# Tuning a minibinder against a bacterial COG2929 protein

The starting design is a 71-residue helical minibinder, and its target is a bacterial protein of the COG2929 family.

Target sequence: MKITWSEEKNIELESLRGLNFEMVLAAIDDGKILADEQHPNLKDYGHQRILILNIDGYAVTVPYVINNNEIFLKTMFKDRKIQRRYYGK

Starting design: SEEEDEAEALRLVELARTDGREFARAFEAAMERNAGHPGRPRASRRTLALYIEGLIIFIERGGRYIRAYLQ

Computed backbone of the complex, before any changes:
């Protein structure tokens, strides 16, 4: 199994959010996995999972799918509700 | 080494299938060890994917993984 992503999406994330999928690899490697959950919208996204990582002290949400023996990262973002859940503020 | 990292990750996947309590203990220890060694050679994408695979199996069997360390 291998971790993959769209490079076009990666460039978009960097430009718009200052995030990139390489940060996901670094966070996993550094033992910064906070949680892995099934996507809460089961109707349209029941096949997706969400990896929650600590990146630079902030909880970052990474929706992904498993296809054909690969973990495909779809996007990543910071979410105030998720941050409050893990940090209590 | 990459060989040692991959072997550990493969053992974690097997533990997730056979002994969830030991998986939880071993996975947490691996995450704590990794966090304590900045600058070590990065594990391959395959090894990192195996960590996630083990975690998925563990959770699908009813486990919960929530790290208490948030800074």
């Amino acid at each position: 199994m291998k971790i993959t992503w769209s490079e076009e999406k990666n460039i978009e994330l960097e430009s718009l959010r200052g995030l990139n999928f390489e940060m996901v690899l670094a966070a996993i490697d550094d033992g910064k996995i906070l949680a892995d959950e099934q996507h809460p919208n089961l109707k349209d996204y029941g096949h997706q999972r969400i990896l929650i990582l600590n990146i630079d002290g902030y909880a970052v949400t990474v929706p992904y799918v498993i296809n054909n023996n690969e973990i495909f990262l779809k996007t990543m973002f910071k979410d105030r509700k998720i941050q409050r859940r893990y940090y209590g503020k | 080494s990459e060989e040692e990292d991959e072997a550990e990750a493969l053992r974690l996947v097997e533990l997730a299938r056979t002994d969830g309590r030991e998986f939880a203990r071993a996975f947490e220890a691996a995450m704590e060890r990794n966090a304590g060694h900045p600058g070590r050679p990065r594990a391959s994408r395959r090894t990192l994917a195996l960590y996630i695979e083990g975690l998925i199996i563990f959770i699908e069997r009813g486990g919960r993984y929530i790290r208490a360390y948030l800074q």

The binder lays its third helix across a largely nonpolar target surface that includes Ile3, Leu25, Ile28, Leu51 and Ile71. Its second helix and the following loop meet target Asp29 and Asp30, while its tail runs beside target Ile33 and Leu34. All structures and effects here are computed, not measured, and come from comparing predicted interfaces.

Each variant is built on and compared with the template, meaning the best design so far. Swaps always refer to binder residues.

## 1. L48M/I66M

Binder Leu48, in helix 3, rests against target Leu25, Ile28 and Asp29, and Ile66 in the binder's tail touches target Tyr86. The variant is predicted to bind far more weakly. It has no reliable placement on the target, so new contacts cannot be read. Flexible methionine may fit less well than the branched residues it replaces, but either swap could be responsible.

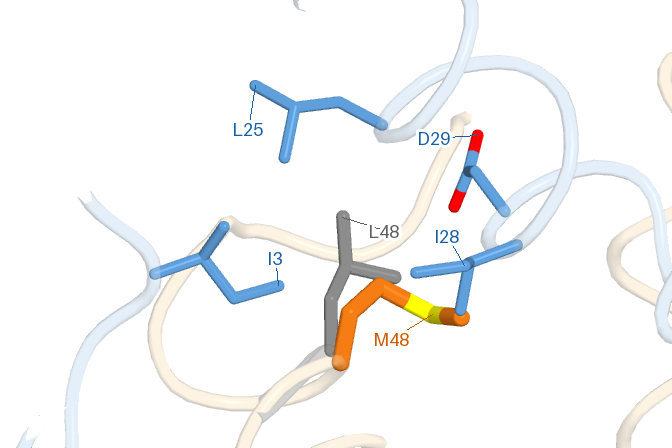
L48M is overlaid on the template's pose near target Leu25, Ile28 and Asp29, with the old side chain gray, the new one orange and target residues blue. Throughout, dashed lines are the polar contacts of just the one model drawn; only those that persist from model to model count as bonds in the text.

## 2. N34S/R45P

Asn34, in binder helix 2, only grazes target Asp29, Asp30 and Gly31. Arg45, in helix 3, hydrogen-bonds to the backbone of target Ile3 and leans on target Trp5 and Leu25. Predicted binding is reduced. Ser34 bonds to the backbone of target Asp29 and touches Asp30, but Pro45 hardly reaches the target. Losing arginine's contacts may outweigh what serine adds.

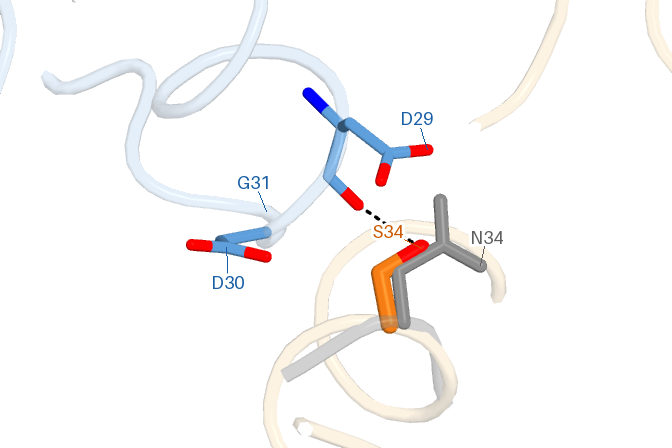
N34S is shown beside target Asp29, Asp30 and Gly31.

## 3. N34R

This swap alone replaces binder Asn34, which skims the target from Asp29 to Gly31. It is predicted to improve binding greatly, and the variant becomes the template. Arg34 lies against target Asp29, forming a salt bridge with its side chain and a hydrogen bond with its backbone. A long, positive side chain probably suits this acidic spot by supplying both reach and complementary charge.

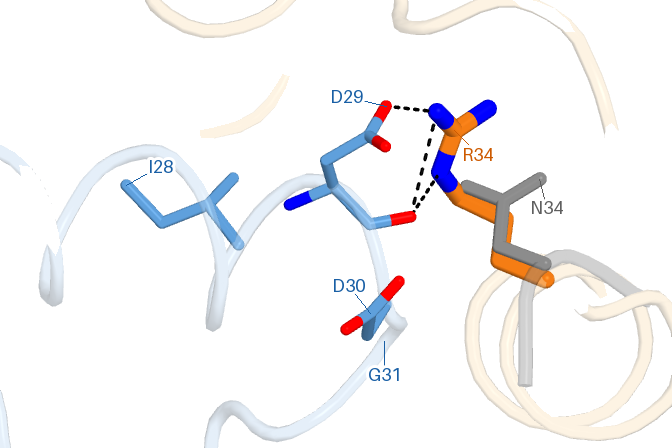
N34R is shown with target Ile28, Asp29, Asp30 and Gly31.

## 4. A35R/G36A

At the end of binder helix 2, Ala35 shares a backbone hydrogen bond with target Asp30, while Gly36 has no lasting target contact. The variant is expected to be a stronger binder, and both swaps join the template. Arg35 keeps that bond, settles against target Gly31 and bonds to its backbone. Ala36 makes no steady contact but may stabilize the helix, so either swap could contribute.

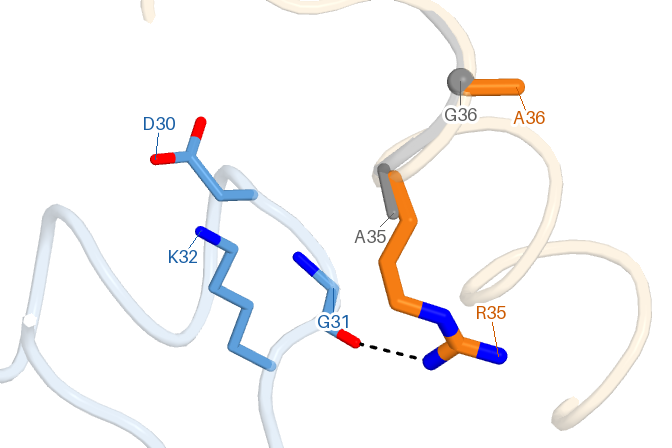
A35R/G36A is shown near target Asp30, Gly31 and Lys32.

## 5. M31S/Y65M

Met31, in binder helix 2, touches target Gly31. Tyr65, in the tail, contacts target Ile33 and shares a backbone hydrogen bond with target Asp36. Predicted binding is essentially unchanged, and the template stays. Ser31 still meets Gly31, and Met65 lies along target Ile33, Leu34 and Ala35 without the backbone bond. Gains elsewhere, including a salt bridge from binder Glu60 to target Arg49, may offset the losses.

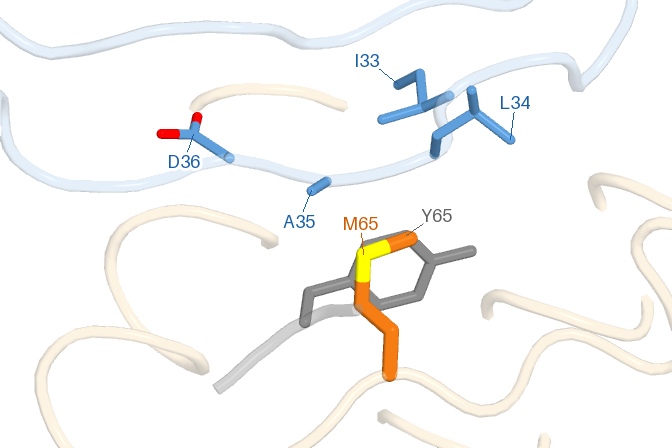
Y65M is shown alongside target Ile33, Leu34, Ala35 and Asp36.

## 6. E53D/R67M

Glu53, in binder helix 3, touches target Met1. Arg67, in the tail, rests on target Leu34 and pairs with its backbone. The swaps leave predicted binding about level and are not kept. Asp53 nearly loses Met1, while Met67 retains both interactions with Leu34 and also reaches target Lys32. This suggests that position 67 does not need a positive charge.

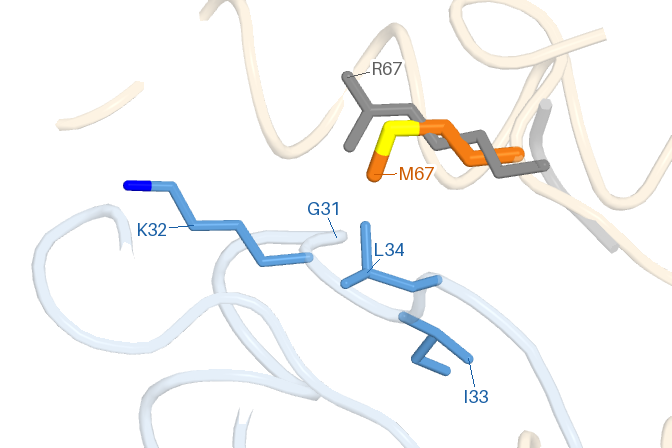
R67M is shown next to target Lys32, Ile33 and Leu34.

## 7. L48S/E53D

Both swaps fall in binder helix 3, where Leu48 meets target Leu25, Ile28 and Asp29, and Glu53 meets target Met1. Together they are predicted to impair binding severely, and no dependable complex emerges. Because E53D is tolerated in variant 6, suspicion falls on L48S. Small, polar serine would cover little of the nonpolar patch beneath leucine.

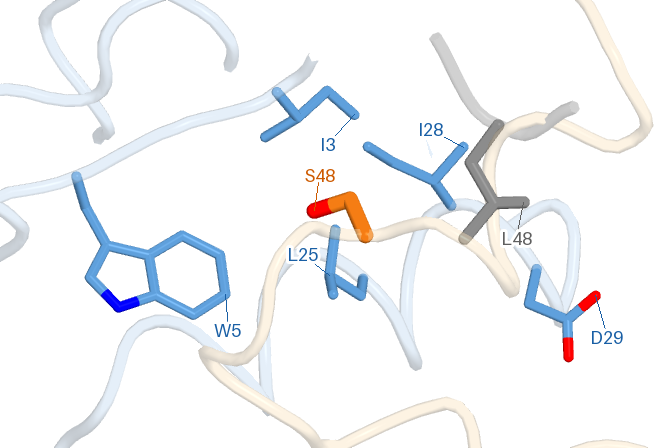
L48S is overlaid on the template's pose near target Ile3, Leu25, Ile28 and Asp29.

## 8. R35E/R45K

Binder Arg35 bonds to the backbones of target Asp30 and Gly31, and binder Arg45 lies across target Ile3, Trp5 and Leu25. The variant is predicted to bind about as tightly as the template, which stays. Glu35 keeps the Asp30 bond and trades Gly31 for a salt bridge with target Lys32. Lys45 holds only Leu25. New salt bridges from binder Arg40 and Arg42 to target Asp30 and Asp29 may compensate.

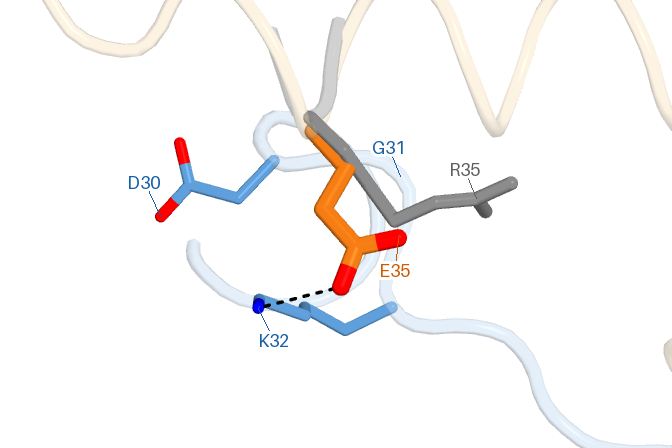
R35E is shown with target Asp30, Gly31 and Lys32.

## 9. L48S/I56W

Binder Leu48 covers target Leu25, Ile28 and Asp29. Two helical turns later, Ile56 contacts target Ile66 and Ile71. Predicted binding is sharply reduced, and the binder's position becomes uncertain. The result echoes the other L48S variant, so losing leucine may be explanation enough. Whether bulky tryptophan could fit at position 56 remains open.

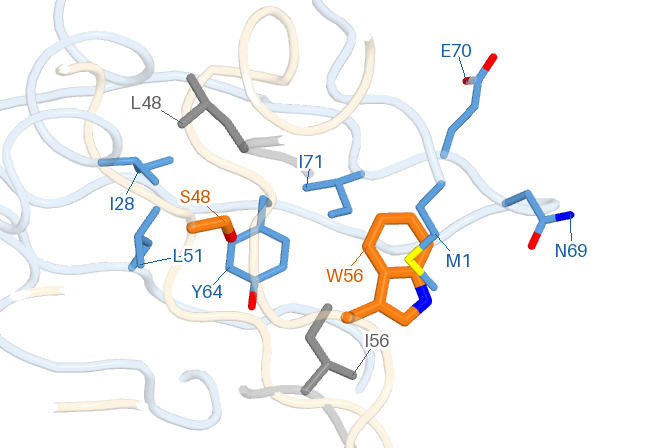
L48S/I56W is overlaid on the template's pose among target Ile28, Leu51, Tyr64 and Ile71.

## 10. R35Q/R42E

Binder Arg35 engages target Asp30 and Gly31, whereas Arg42, in the loop before helix 3, only brushes target Glu22, Leu25, Ala26 and Asp29. There is no clear change in predicted binding, and neither swap is kept. Gln35 preserves arginine's hydrogen bonds and also touches target Lys32. Glu42 settles against Leu25 and Asp29, where repulsion between like charges may cancel the benefit of closer contact.

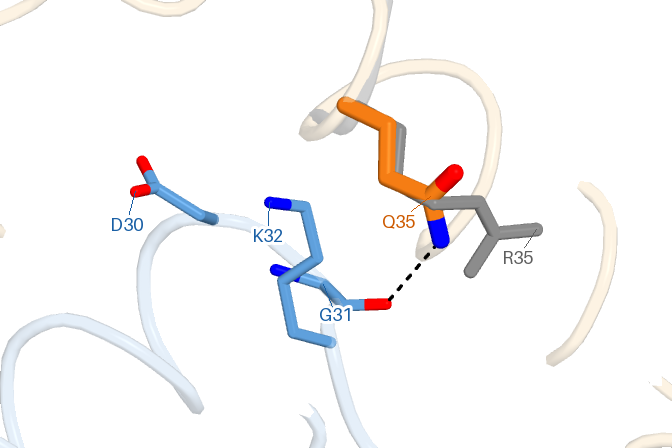
R35Q is shown beside target Asp30, Gly31 and Lys32.

## 11. L48V/Y65V

Binder Leu48 sits on target Leu25, Ile28 and Asp29, while binder Tyr65 touches target Ile33 and pairs with the backbone of target Asp36. This variant is expected to be a much weaker binder. Val48 contacts target Ile3, Leu25 and Ile28 but misses Asp29, and Val65 touches only target Ala35. Nonpolar character alone may be insufficient at position 48, although the tail swap could share the blame.

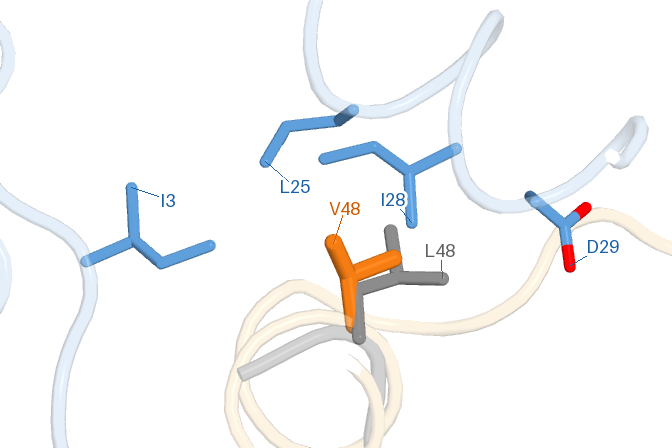
L48V is shown with target Ile3, Leu25, Ile28 and Asp29.

## 12. A43N/R45Y

Ala43, in the binder's loop, bonds through its backbone to target Asp29, and binder Arg45 spans target Ile3, Trp5 and Leu25. Predicted binding falls steeply. Asn43 keeps the backbone bond and adds another hydrogen bond to Asp29, while Tyr45 retains Trp5 and Leu25 but loses Ile3. These contacts do not readily explain so large a drop.

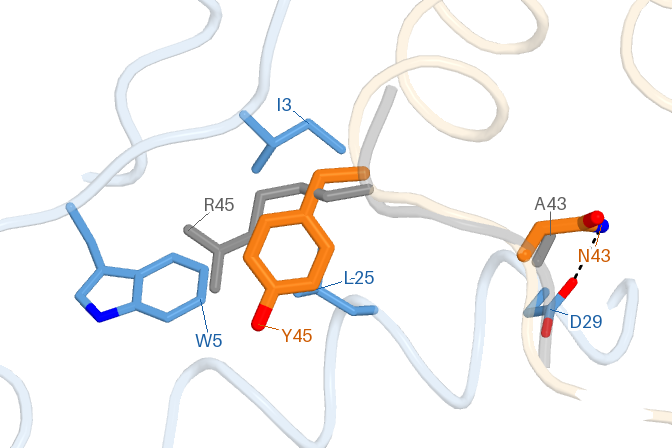
A43N/R45Y is shown near target Ile3, Trp5, Leu25 and Asp29.

## 13. I52L/R67F

Ile52, in binder helix 3, nestles among target Ile28, Leu51 and Ile71. Binder Arg67 contacts target Leu34 and pairs with its backbone. Predicted binding holds roughly steady, so the template is retained. Leu52 keeps the same partners and adds target Ile3, and Phe67 preserves both interactions with Leu34. Each new residue appears able to do the old one's job.

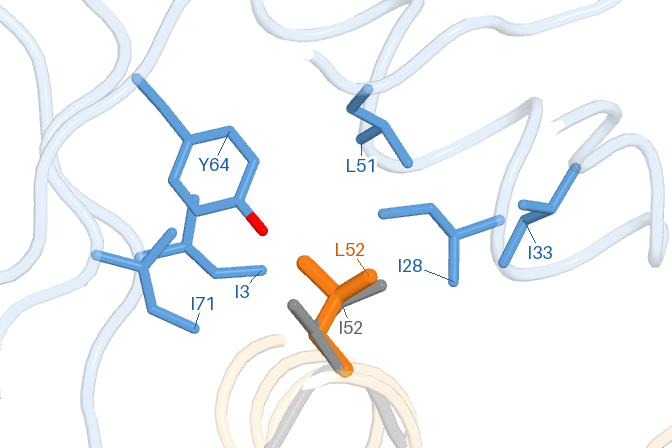
I52L is shown among target Ile3, Ile28, Leu51 and Ile71.

## 14. R35Q/R42V

Binder Arg35 bonds to target Asp30 and Gly31, while binder Arg42 skims the target helix from Glu22 to Asp29. The pair of swaps is predicted to impair binding. Gln35 keeps the hydrogen bonds and Val42 touches Asp29, but binder Ile56 and Ile59 lose target Ile71 and Arg49, respectively. Variant 10 shares R35Q and those losses without a penalty, which points to valine, though the contacts do not show why.

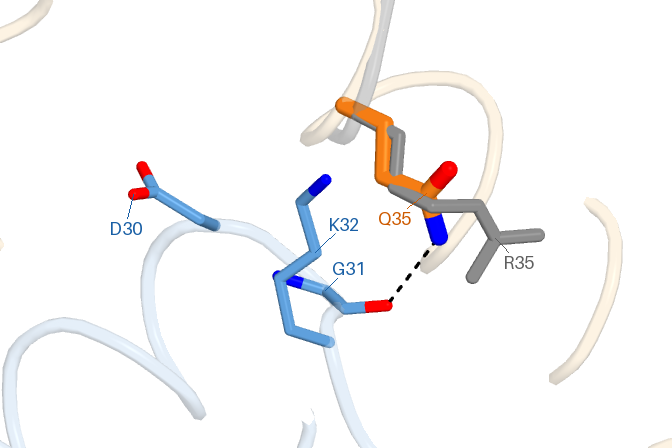
R35Q is shown near target Asp30, Gly31 and Lys32.

## 15. I59R/R67P

Ile59, late in binder helix 3, lies against target Asp36 and Arg49. Binder Arg67 touches target Leu34 and shares a backbone hydrogen bond with it. The variant is predicted to bind more tightly and becomes the template. Arg59 forms a salt bridge with target Glu37. Pro67, which has no backbone NH, loses the hydrogen bond but stays against Leu34. The gain could come from the charge pair, a stiffer tail or both.

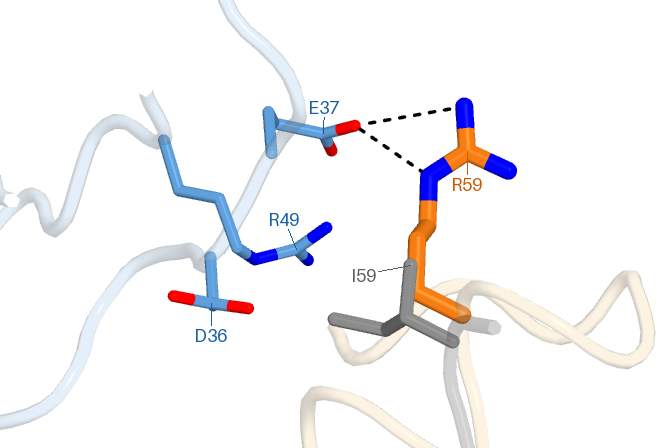
I59R is shown with target Asp36, Glu37 and Arg49.

## 16. R35P/L48A

Binder Arg35 now engages target Asp30, Gly31 and Lys32, and binder Leu48 still covers target Leu25, Ile28 and Asp29. Predicted binding is greatly reduced. Pro35 keeps only a faint contact with Asp30, and Ala48 reaches only Ile28. Proline may distort the end of helix 2, while alanine probably leaves the nonpolar patch underfilled.

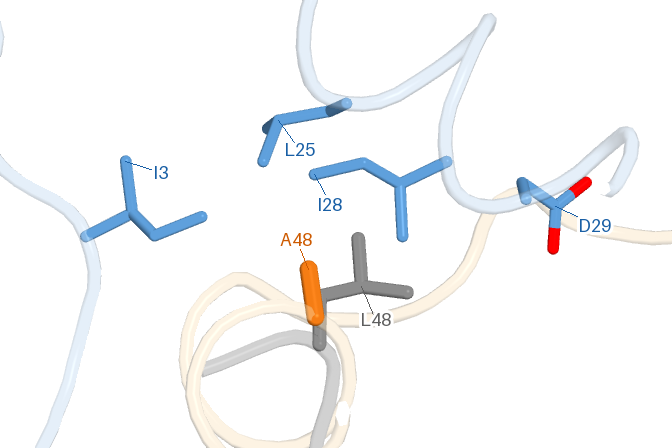
L48A is shown beside target Ile3, Leu25, Ile28 and Asp29.

## The resulting design and what the target favors

The best design is variant 15, which carries N34R/A35R/G36A/I59R/R67P. It is predicted to bind far more tightly than the starting design, and its interface is modelled with confidence.

Final design: SEEEDEAEALRLVELARTDGREFARAFEAAMERRRAHPGRPRASRRTLALYIEGLIIFRERGGRYIPAYLQ

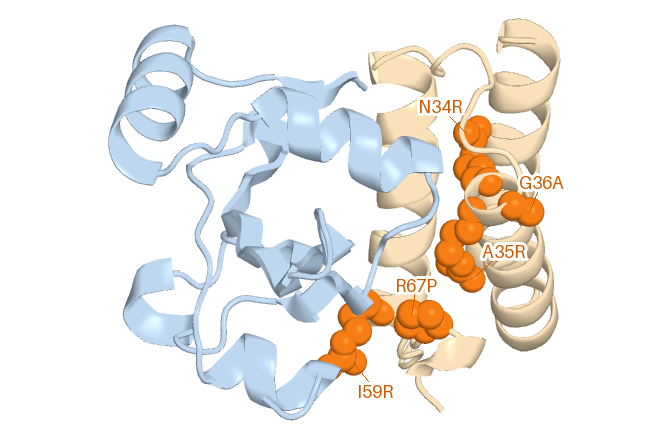
The final complex is shown with the target pale blue, the binder pale orange and the side chains that differ from the start as orange spheres.

The predictions favor a nonpolar face on binder helix 3, built from Leu48, Ile52 and Ile56. Leucine is the choice at position 48, over target Leu25 and Ile28. Every variant with methionine, serine, valine or alanine there is predicted to bind far more weakly, although each also carries a second swap. Position 52 appears to accept either isoleucine or leucine.

Around this core, the predictions favor long, positive side chains that reach the target's acidic residues. Binder Arg34, against target Asp29, has the clearest support because its swap is tested alone. Binder Arg59, against target Glu37, is favored together with Pro67, as is Arg35 together with Ala36.

Positive charge does not seem necessary everywhere. Binder position 35 can hold glutamate or glutamine while keeping its backbone bond to target Asp30, and position 67 stays against target Leu34 as methionine, phenylalanine or proline. Position 45 fares best with arginine or lysine lying against target Leu25.

On the evidence of paired swaps, the predictions argue against replacing binder Leu48, and against proline at 35 or 45, valine at 42, and the combination of Asn43 with Tyr45.